The target was a DUF1798 family protein from Exiguobacterium, possibly a single domain of it. Its site was a largely helical surface with a hydrophobic centre and a polar rim.

Target sequence: MTIEPLLQEIERIYQAGRNGQEYDFQTEVVPFVAKADTLIADWQQNAQNSPYLRPAMVESAVDQLKQLSVQAFQPKTSLKRFNETIKSVRYIDQLMQ

Starting binder, a 118-residue nanobody (VHH): QVQLVETGGGLVQAGGSLRLSCATSGFGPDYLLKGWYRQAPGKERELVASIFSNGYVFYADSVKGRFTISRDNAKNTISLEMNSLKPDDTAVYYCNIAEAGDTGRSNWGQGTQVTVSS

Computed backbone of the complex, before any changes:
Amino acid sequence: MTIEPLLQEIERIYQAGRNGQEYDFQTEVVPFVAKADTLIADWQQNAQNSPYLRPAMVESAVDQLKQLSVQAFQPKTSLKRFNETIKSVRYIDQLMQ
Amino acid sequence: QVQLVETGGGLVQAGGSLRLSCATSGFGPDYLLKGWYRQAPGKERELVASIFSNGYVFYADSVKGRFTISRDNAKNTISLEMNSLKPDDTAVYYCNIAEAGDTGRSNWGQGTQVTVSS
Repeated sequence: MTIEPLLQEIERIYQAGRNGQEYDFQTEVVPFVAKADTLIADWQQNAQNSPYLRPAMVESAVDQLKQLSVQAFQPKTSLKRFNETIKSVRYIDQLMQ
Repeated sequence: QVQLVETGGGLVQAGGSLRLSCATSGFGPDYLLKGWYRQAPGKERELVASIFSNGYVFYADSVKGRFTISRDNAKNTISLEMNSLKPDDTAVYYCNIAEAGDTGRSNWGQGTQVTVSS
């Protein structure tokens, strides 16, 4: 199982927010974070069983994914840090594939 | 039975501080977020601050840098520290919990009145 679809959705949401898109907290943010939490849990279960990932790498990626799922809706936060976090998680996901 | 009890409101001068507290009970251990909302007369209820179960916080732009949300999971409480209060912060403040799988919960307490005088 790859987390790439979630990463792409997070990137789309963040980019749209930087371009002026507003999001309703109750009807858009909360449901997205709830969906993301489910996807992250499923990914974690698969990643924990991977022979290519150390437990610390899995824990780091899960923390970063949970951070990204909320940070996607905060477009005034650092673009550099956002992109670095995305790249880090994407790299870990690719190692598992 | 689900219960939300807000305390700590009151009358304060502009520039002052208040600390709100919310005792929560009857909710499951798996929550998505806990948050503070406010409603001024004739206005819609709006988000003030929330803390997600993973610890990440979200603030309305109007309160960033002035308000701080915190939680104590052992006591099932969340708090809102409000500094540099402005008359525009006058409202009834409510806490609420979104549980996993339930993003549209309508259980609201009576709230706590915050009044900021000039």

All structures and binding outcomes were computational predictions, and none was measured. Residues were numbered sequentially along each chain, without an antibody numbering scheme.

In the starting model, the binder's CDR1 lay against target F25, V30, V33 and A34, while CDR2 spanned F25, V33 and the stretch from K66 to Q74. Framework Y37 and L47 and CDR3 T103 completed the interface. Each candidate carried mutations to the current lead, initially the starting binder.

## Candidate 1: F52M

F52M underperformed the starting binder in silico. The CDR2 phenylalanine had packed against target F25, V33 and V70, whereas the methionine variant could not be placed reliably. A flexible chain may have been a poor substitute for a rigid ring in this hydrophobic patch.

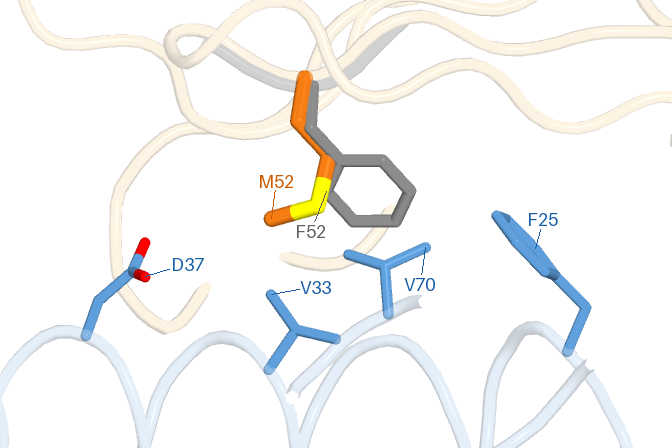
F52M laid onto the earlier pose near target F25, V33 and V70, with the old side chain gray, the new one orange and target residues blue. Only one of the repeated predictions is pictured each time, with dashes for its possible hydrogen bonds; the text follows the consensus of the predictions, so the two can differ.

## Candidate 2: S50G and F58Y

Together, S50G and F58Y in CDR2 underperformed in silico. Binder S50 had grazed target F25, and F58 had rested on F25 and Q74. The variant's pose was uncertain, and neither mutation could be singled out as the cause.

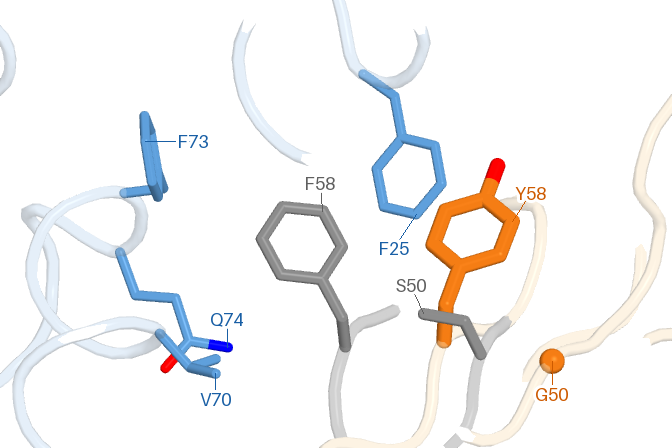
S50G and F58Y with target F25, V70, F73 and Q74.

## Candidate 3: Y56W

With Y56W, the binder underperformed the current lead in silico. The CDR2 tyrosine had lain along target Q67, V70, Q71 and Q74, hydrogen-bonding to Q74. Tryptophan gave no dependable pose, perhaps because its larger ring fitted poorly along this helix.

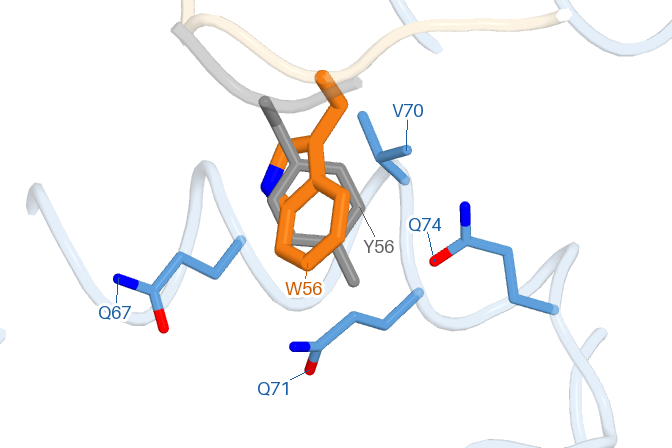
Y56W beside target Q67, V70, Q71 and Q74.

## Candidate 4: L33S

L33S outperformed the current lead in silico by a wide margin and was carried forward. The CDR1 leucine had packed on target F25 and V30, while serine only brushed V30. Elsewhere, binder F52 gained V30, N54 exchanged its hydrogen bond to the K66 backbone for one to D37, and Y56 bonded to the D63 backbone. Binder L32 lost V33, and Y56 lost Q71. Removing bulk appeared to let CDR2 settle differently.

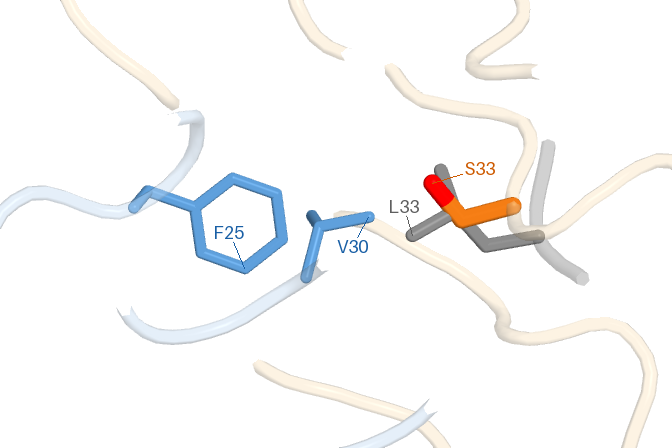
L33S beside target F25 and V30.

## Candidate 5: S53D and F58L

The CDR2 pair S53D and F58L greatly underperformed in silico. Binder S53 had lightly touched target D37, and F58 had covered F25, V70, F73 and Q74. No reliable pose emerged. Repulsion between the two aspartates and loss of the aromatic ring were both plausible causes, but were not separated.

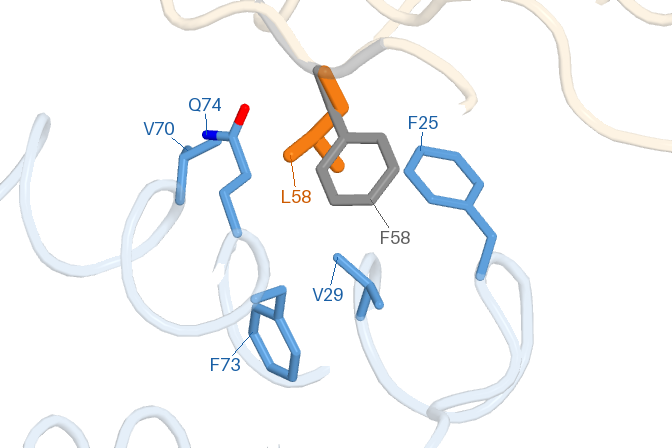
F58L laid onto the earlier pose near target F25, V70, F73 and Q74.

## Candidate 6: N54T

N54T in CDR2 underperformed the current lead sharply in silico. Threonine kept the packing on target K66 but lacked asparagine's hydrogen bond to D37, and binder F52 lost V30. The shorter, branched side chain probably could not reach the carboxylate.

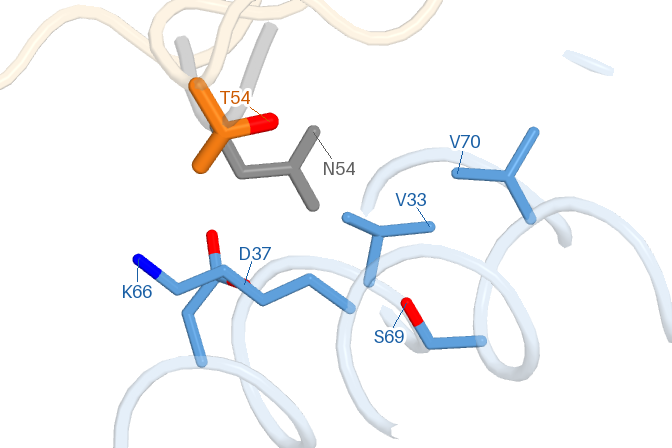
N54T near target D37 and K66.

## Candidate 7: S53N

S53N roughly matched the current lead in silico and was not retained. Serine had only skimmed target D37, and asparagine made no consistent contact, suggesting that this position contributed little directly.

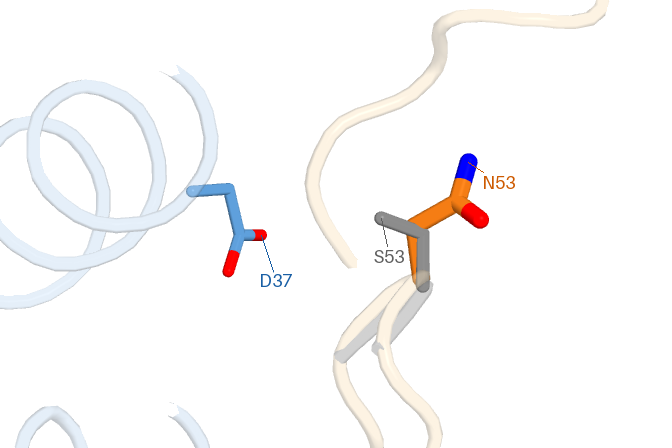
S53N near target D37.

## Candidate 8: Y56V

The Y56V variant outperformed the current lead in silico and replaced it. Valine preserved the packing on target K66, Q67 and V70 while giving up tyrosine's hydrogen bond to the D63 backbone. A compact hydrophobic group apparently sufficed against V70 and the aliphatic parts of its neighbours, although the contacts alone did not explain the gain.

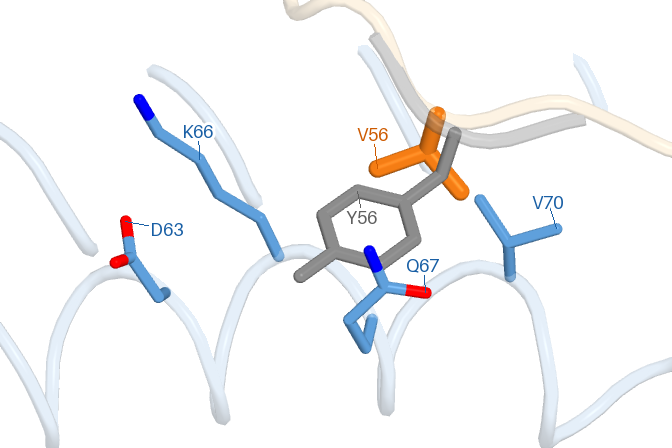
Y56V with target D63, K66, Q67 and V70.

## Candidate 9: S50Y

In silico, S50Y underperformed by a large margin. Serine had packed on target F25, and tyrosine reached V30 as well. Binder Y37 gained a hydrogen bond to Q26, but L32 lost V30 and A34, and T103 lost its bond to the Q26 backbone. The added ring may have pushed CDR1 and CDR3 out of position.

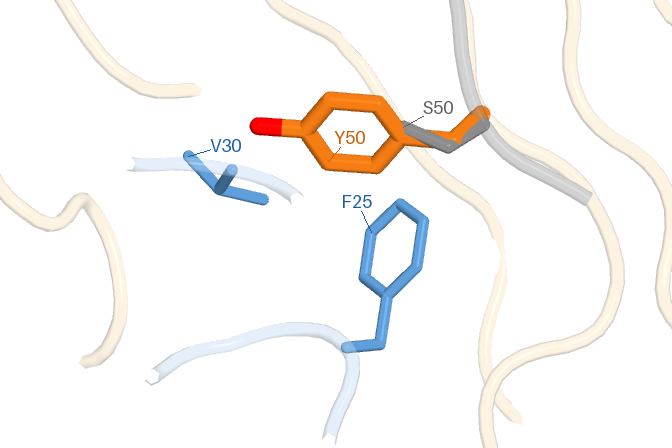
S50Y beside target F25 and V30.

## Candidate 10: F58Y

F58Y alone performed on a par with the current lead in silico and was not adopted. Tyrosine still packed on target F25, V70 and Q74, though no longer on F73. The hydroxyl seemed tolerated but brought no evident benefit.

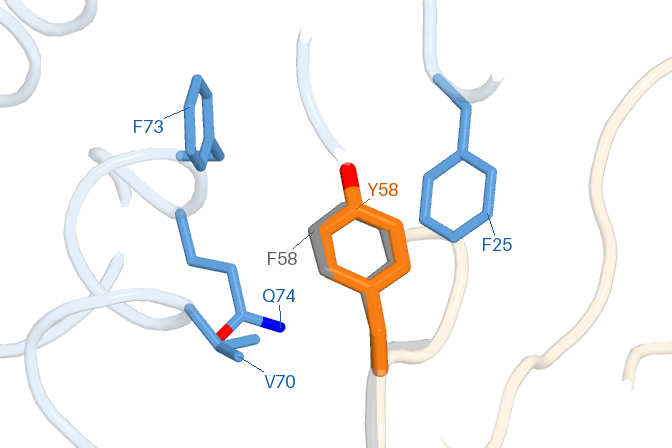
F58Y among target F25, V70, F73 and Q74.

## Candidate 11: S50M

The mutation S50M underperformed in silico. Methionine contacted target F25, as serine had, but binder T103 again lost its hydrogen bond to the Q26 backbone. A long side chain here probably disturbed the surrounding fit without finding a new partner.

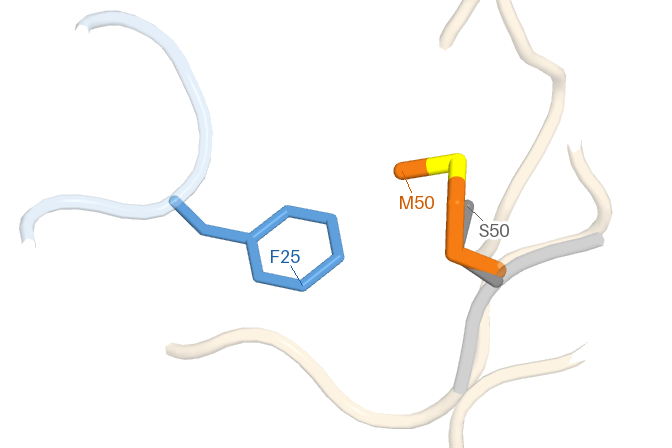
S50M beside target F25.

## Candidate 12: S33Y and S50V

Combining S33Y with S50V gave a variant that greatly underperformed in silico. Where binder S33 had just touched target V30, tyrosine packed on F25 and V30, and V50 kept serine's contact with F25. Binder Y37 traded packing on Q26 for a hydrogen bond, L32 lost A34, and T103 lost its bond to the Q26 backbone. Renewed crowding at position 33 would fit the L33S result, but valine could also have contributed.

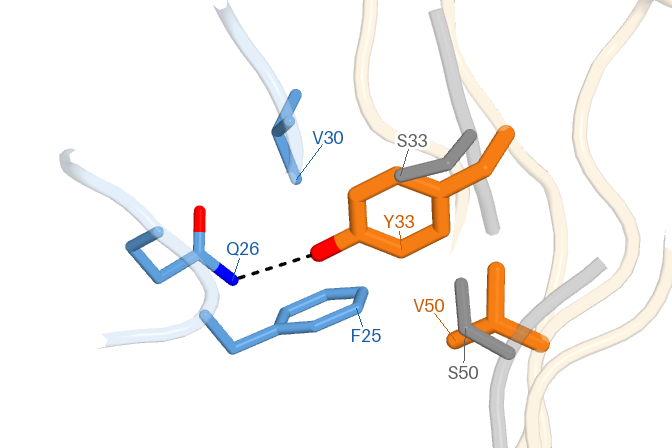
S33Y and S50V with target F25, Q26 and V30.

## Candidate 13: S50N and F58W

S50N with F58W outperformed the current lead in silico, and both mutations were kept. Asparagine maintained serine's packing on target F25. Tryptophan retained phenylalanine's contacts with F25, V70, F73 and Q74 and extended to V29. The broader ring may have filled this hydrophobic patch more fully, but neither mutation was tested alone.

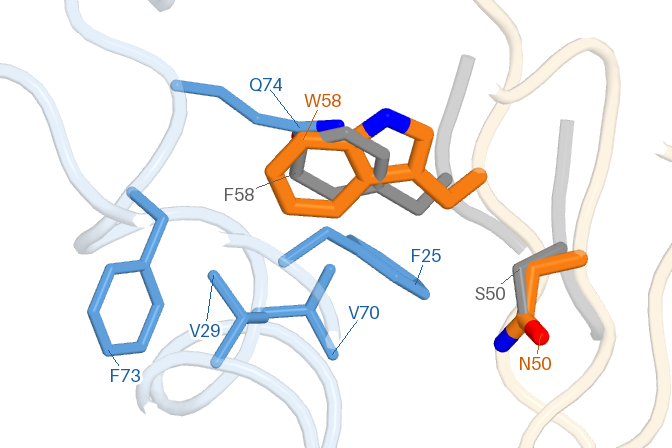
S50N and F58W with target F25, V29, V70, F73 and Q74.

## Candidate 14: N50Y and F52A

Paired, N50Y and F52A underperformed heavily in silico. Binder N50 had contacted target F25, and F52 had spanned F25, V30, V33 and V70. The variant could not be positioned with confidence. Crowding at position 50, a cavity at 52, or both could have been responsible.

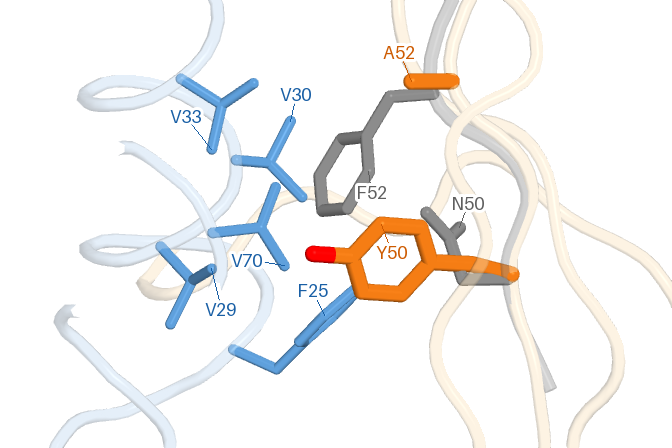
N50Y and F52A laid onto the earlier pose near target F25, V30, V33 and V70.

## Candidate 15: V56A

V56A underperformed the current lead substantially in silico. Valine had packed on target K66, Q67 and V70, whereas alanine only grazed V70. A lone methyl group was probably too small to cover the helix surface.

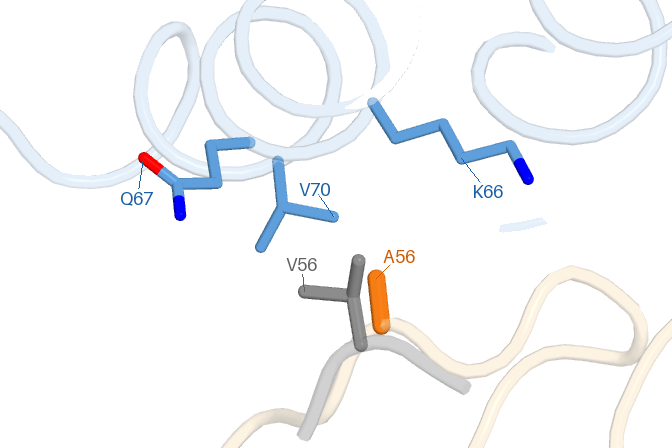
V56A near target K66, Q67 and V70.

## Candidate 16: F52Y

With F52Y, the binder underperformed in silico by a wide margin. Tyrosine kept target F25, V33 and V70 but lost V30. Binder W58 also lost F25 and V29, and Y37 no longer packed on Q26. The hydroxyl was probably hard to accommodate in the nonpolar centre, unsettling its neighbours.

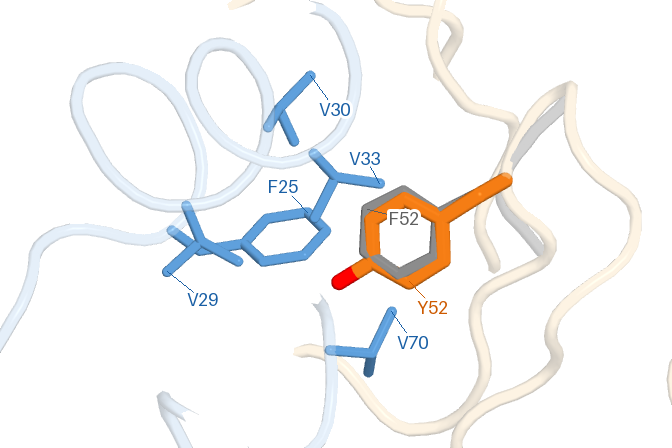
F52Y among target F25, V29, V30, V33 and V70.

## Final design and target preferences

Candidate 13, carrying L33S, S50N, Y56V and F58W, was the best design overall. It far outperformed the starting binder in silico, and its interface was predicted with confidence.

Final sequence: QVQLVETGGGLVQAGGSLRLSCATSGFGPDYLSKGWYRQAPGKERELVANIFSNGVVWYADSVKGRFTISRDNAKNTISLEMNSLKPDDTAVYYCNIAEAGDTGRSNWGQGTQVTVSS

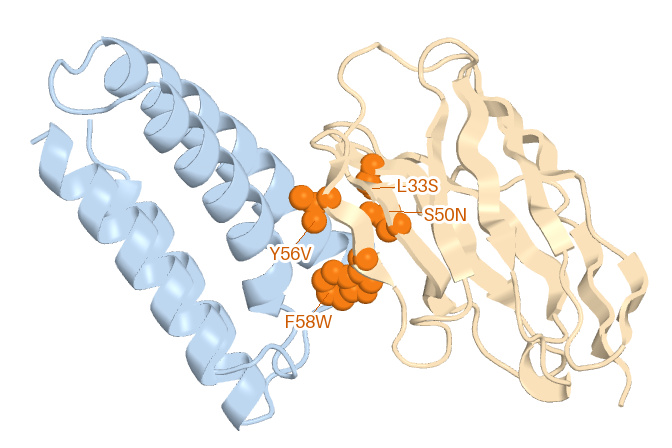
The final complex, with the target pale blue, the binder pale orange and side chains that differ from the start as orange spheres.

The predictions favored aromatic cover of the target's hydrophobic centre. Phenylalanine at binder position 52 spanned F25, V30, V33 and V70, and an aromatic at 58, tryptophan in the best design, covered the adjoining patch out to Q74. Around these rings, they favored a small residue at 33, a compact polar one at 50, valine at 56, and asparagine at 54 to hydrogen-bond with target D37.

Other modelled contacts came from binder positions that were never varied. L32 packed on target V30 and A34, L47 packed on F25, and Y37 and T103 hydrogen-bonded to Q26. At the rim, binder D61 and R105 formed salt bridges with target K76 and D24, respectively.

The predictions disfavored bulk at binder positions 33 and 50, methionine or tyrosine at 52, threonine at 54, and either tryptophan or alanine at 56. Extra contacts from one side chain did not improve predicted binding when they came at the expense of its neighbours.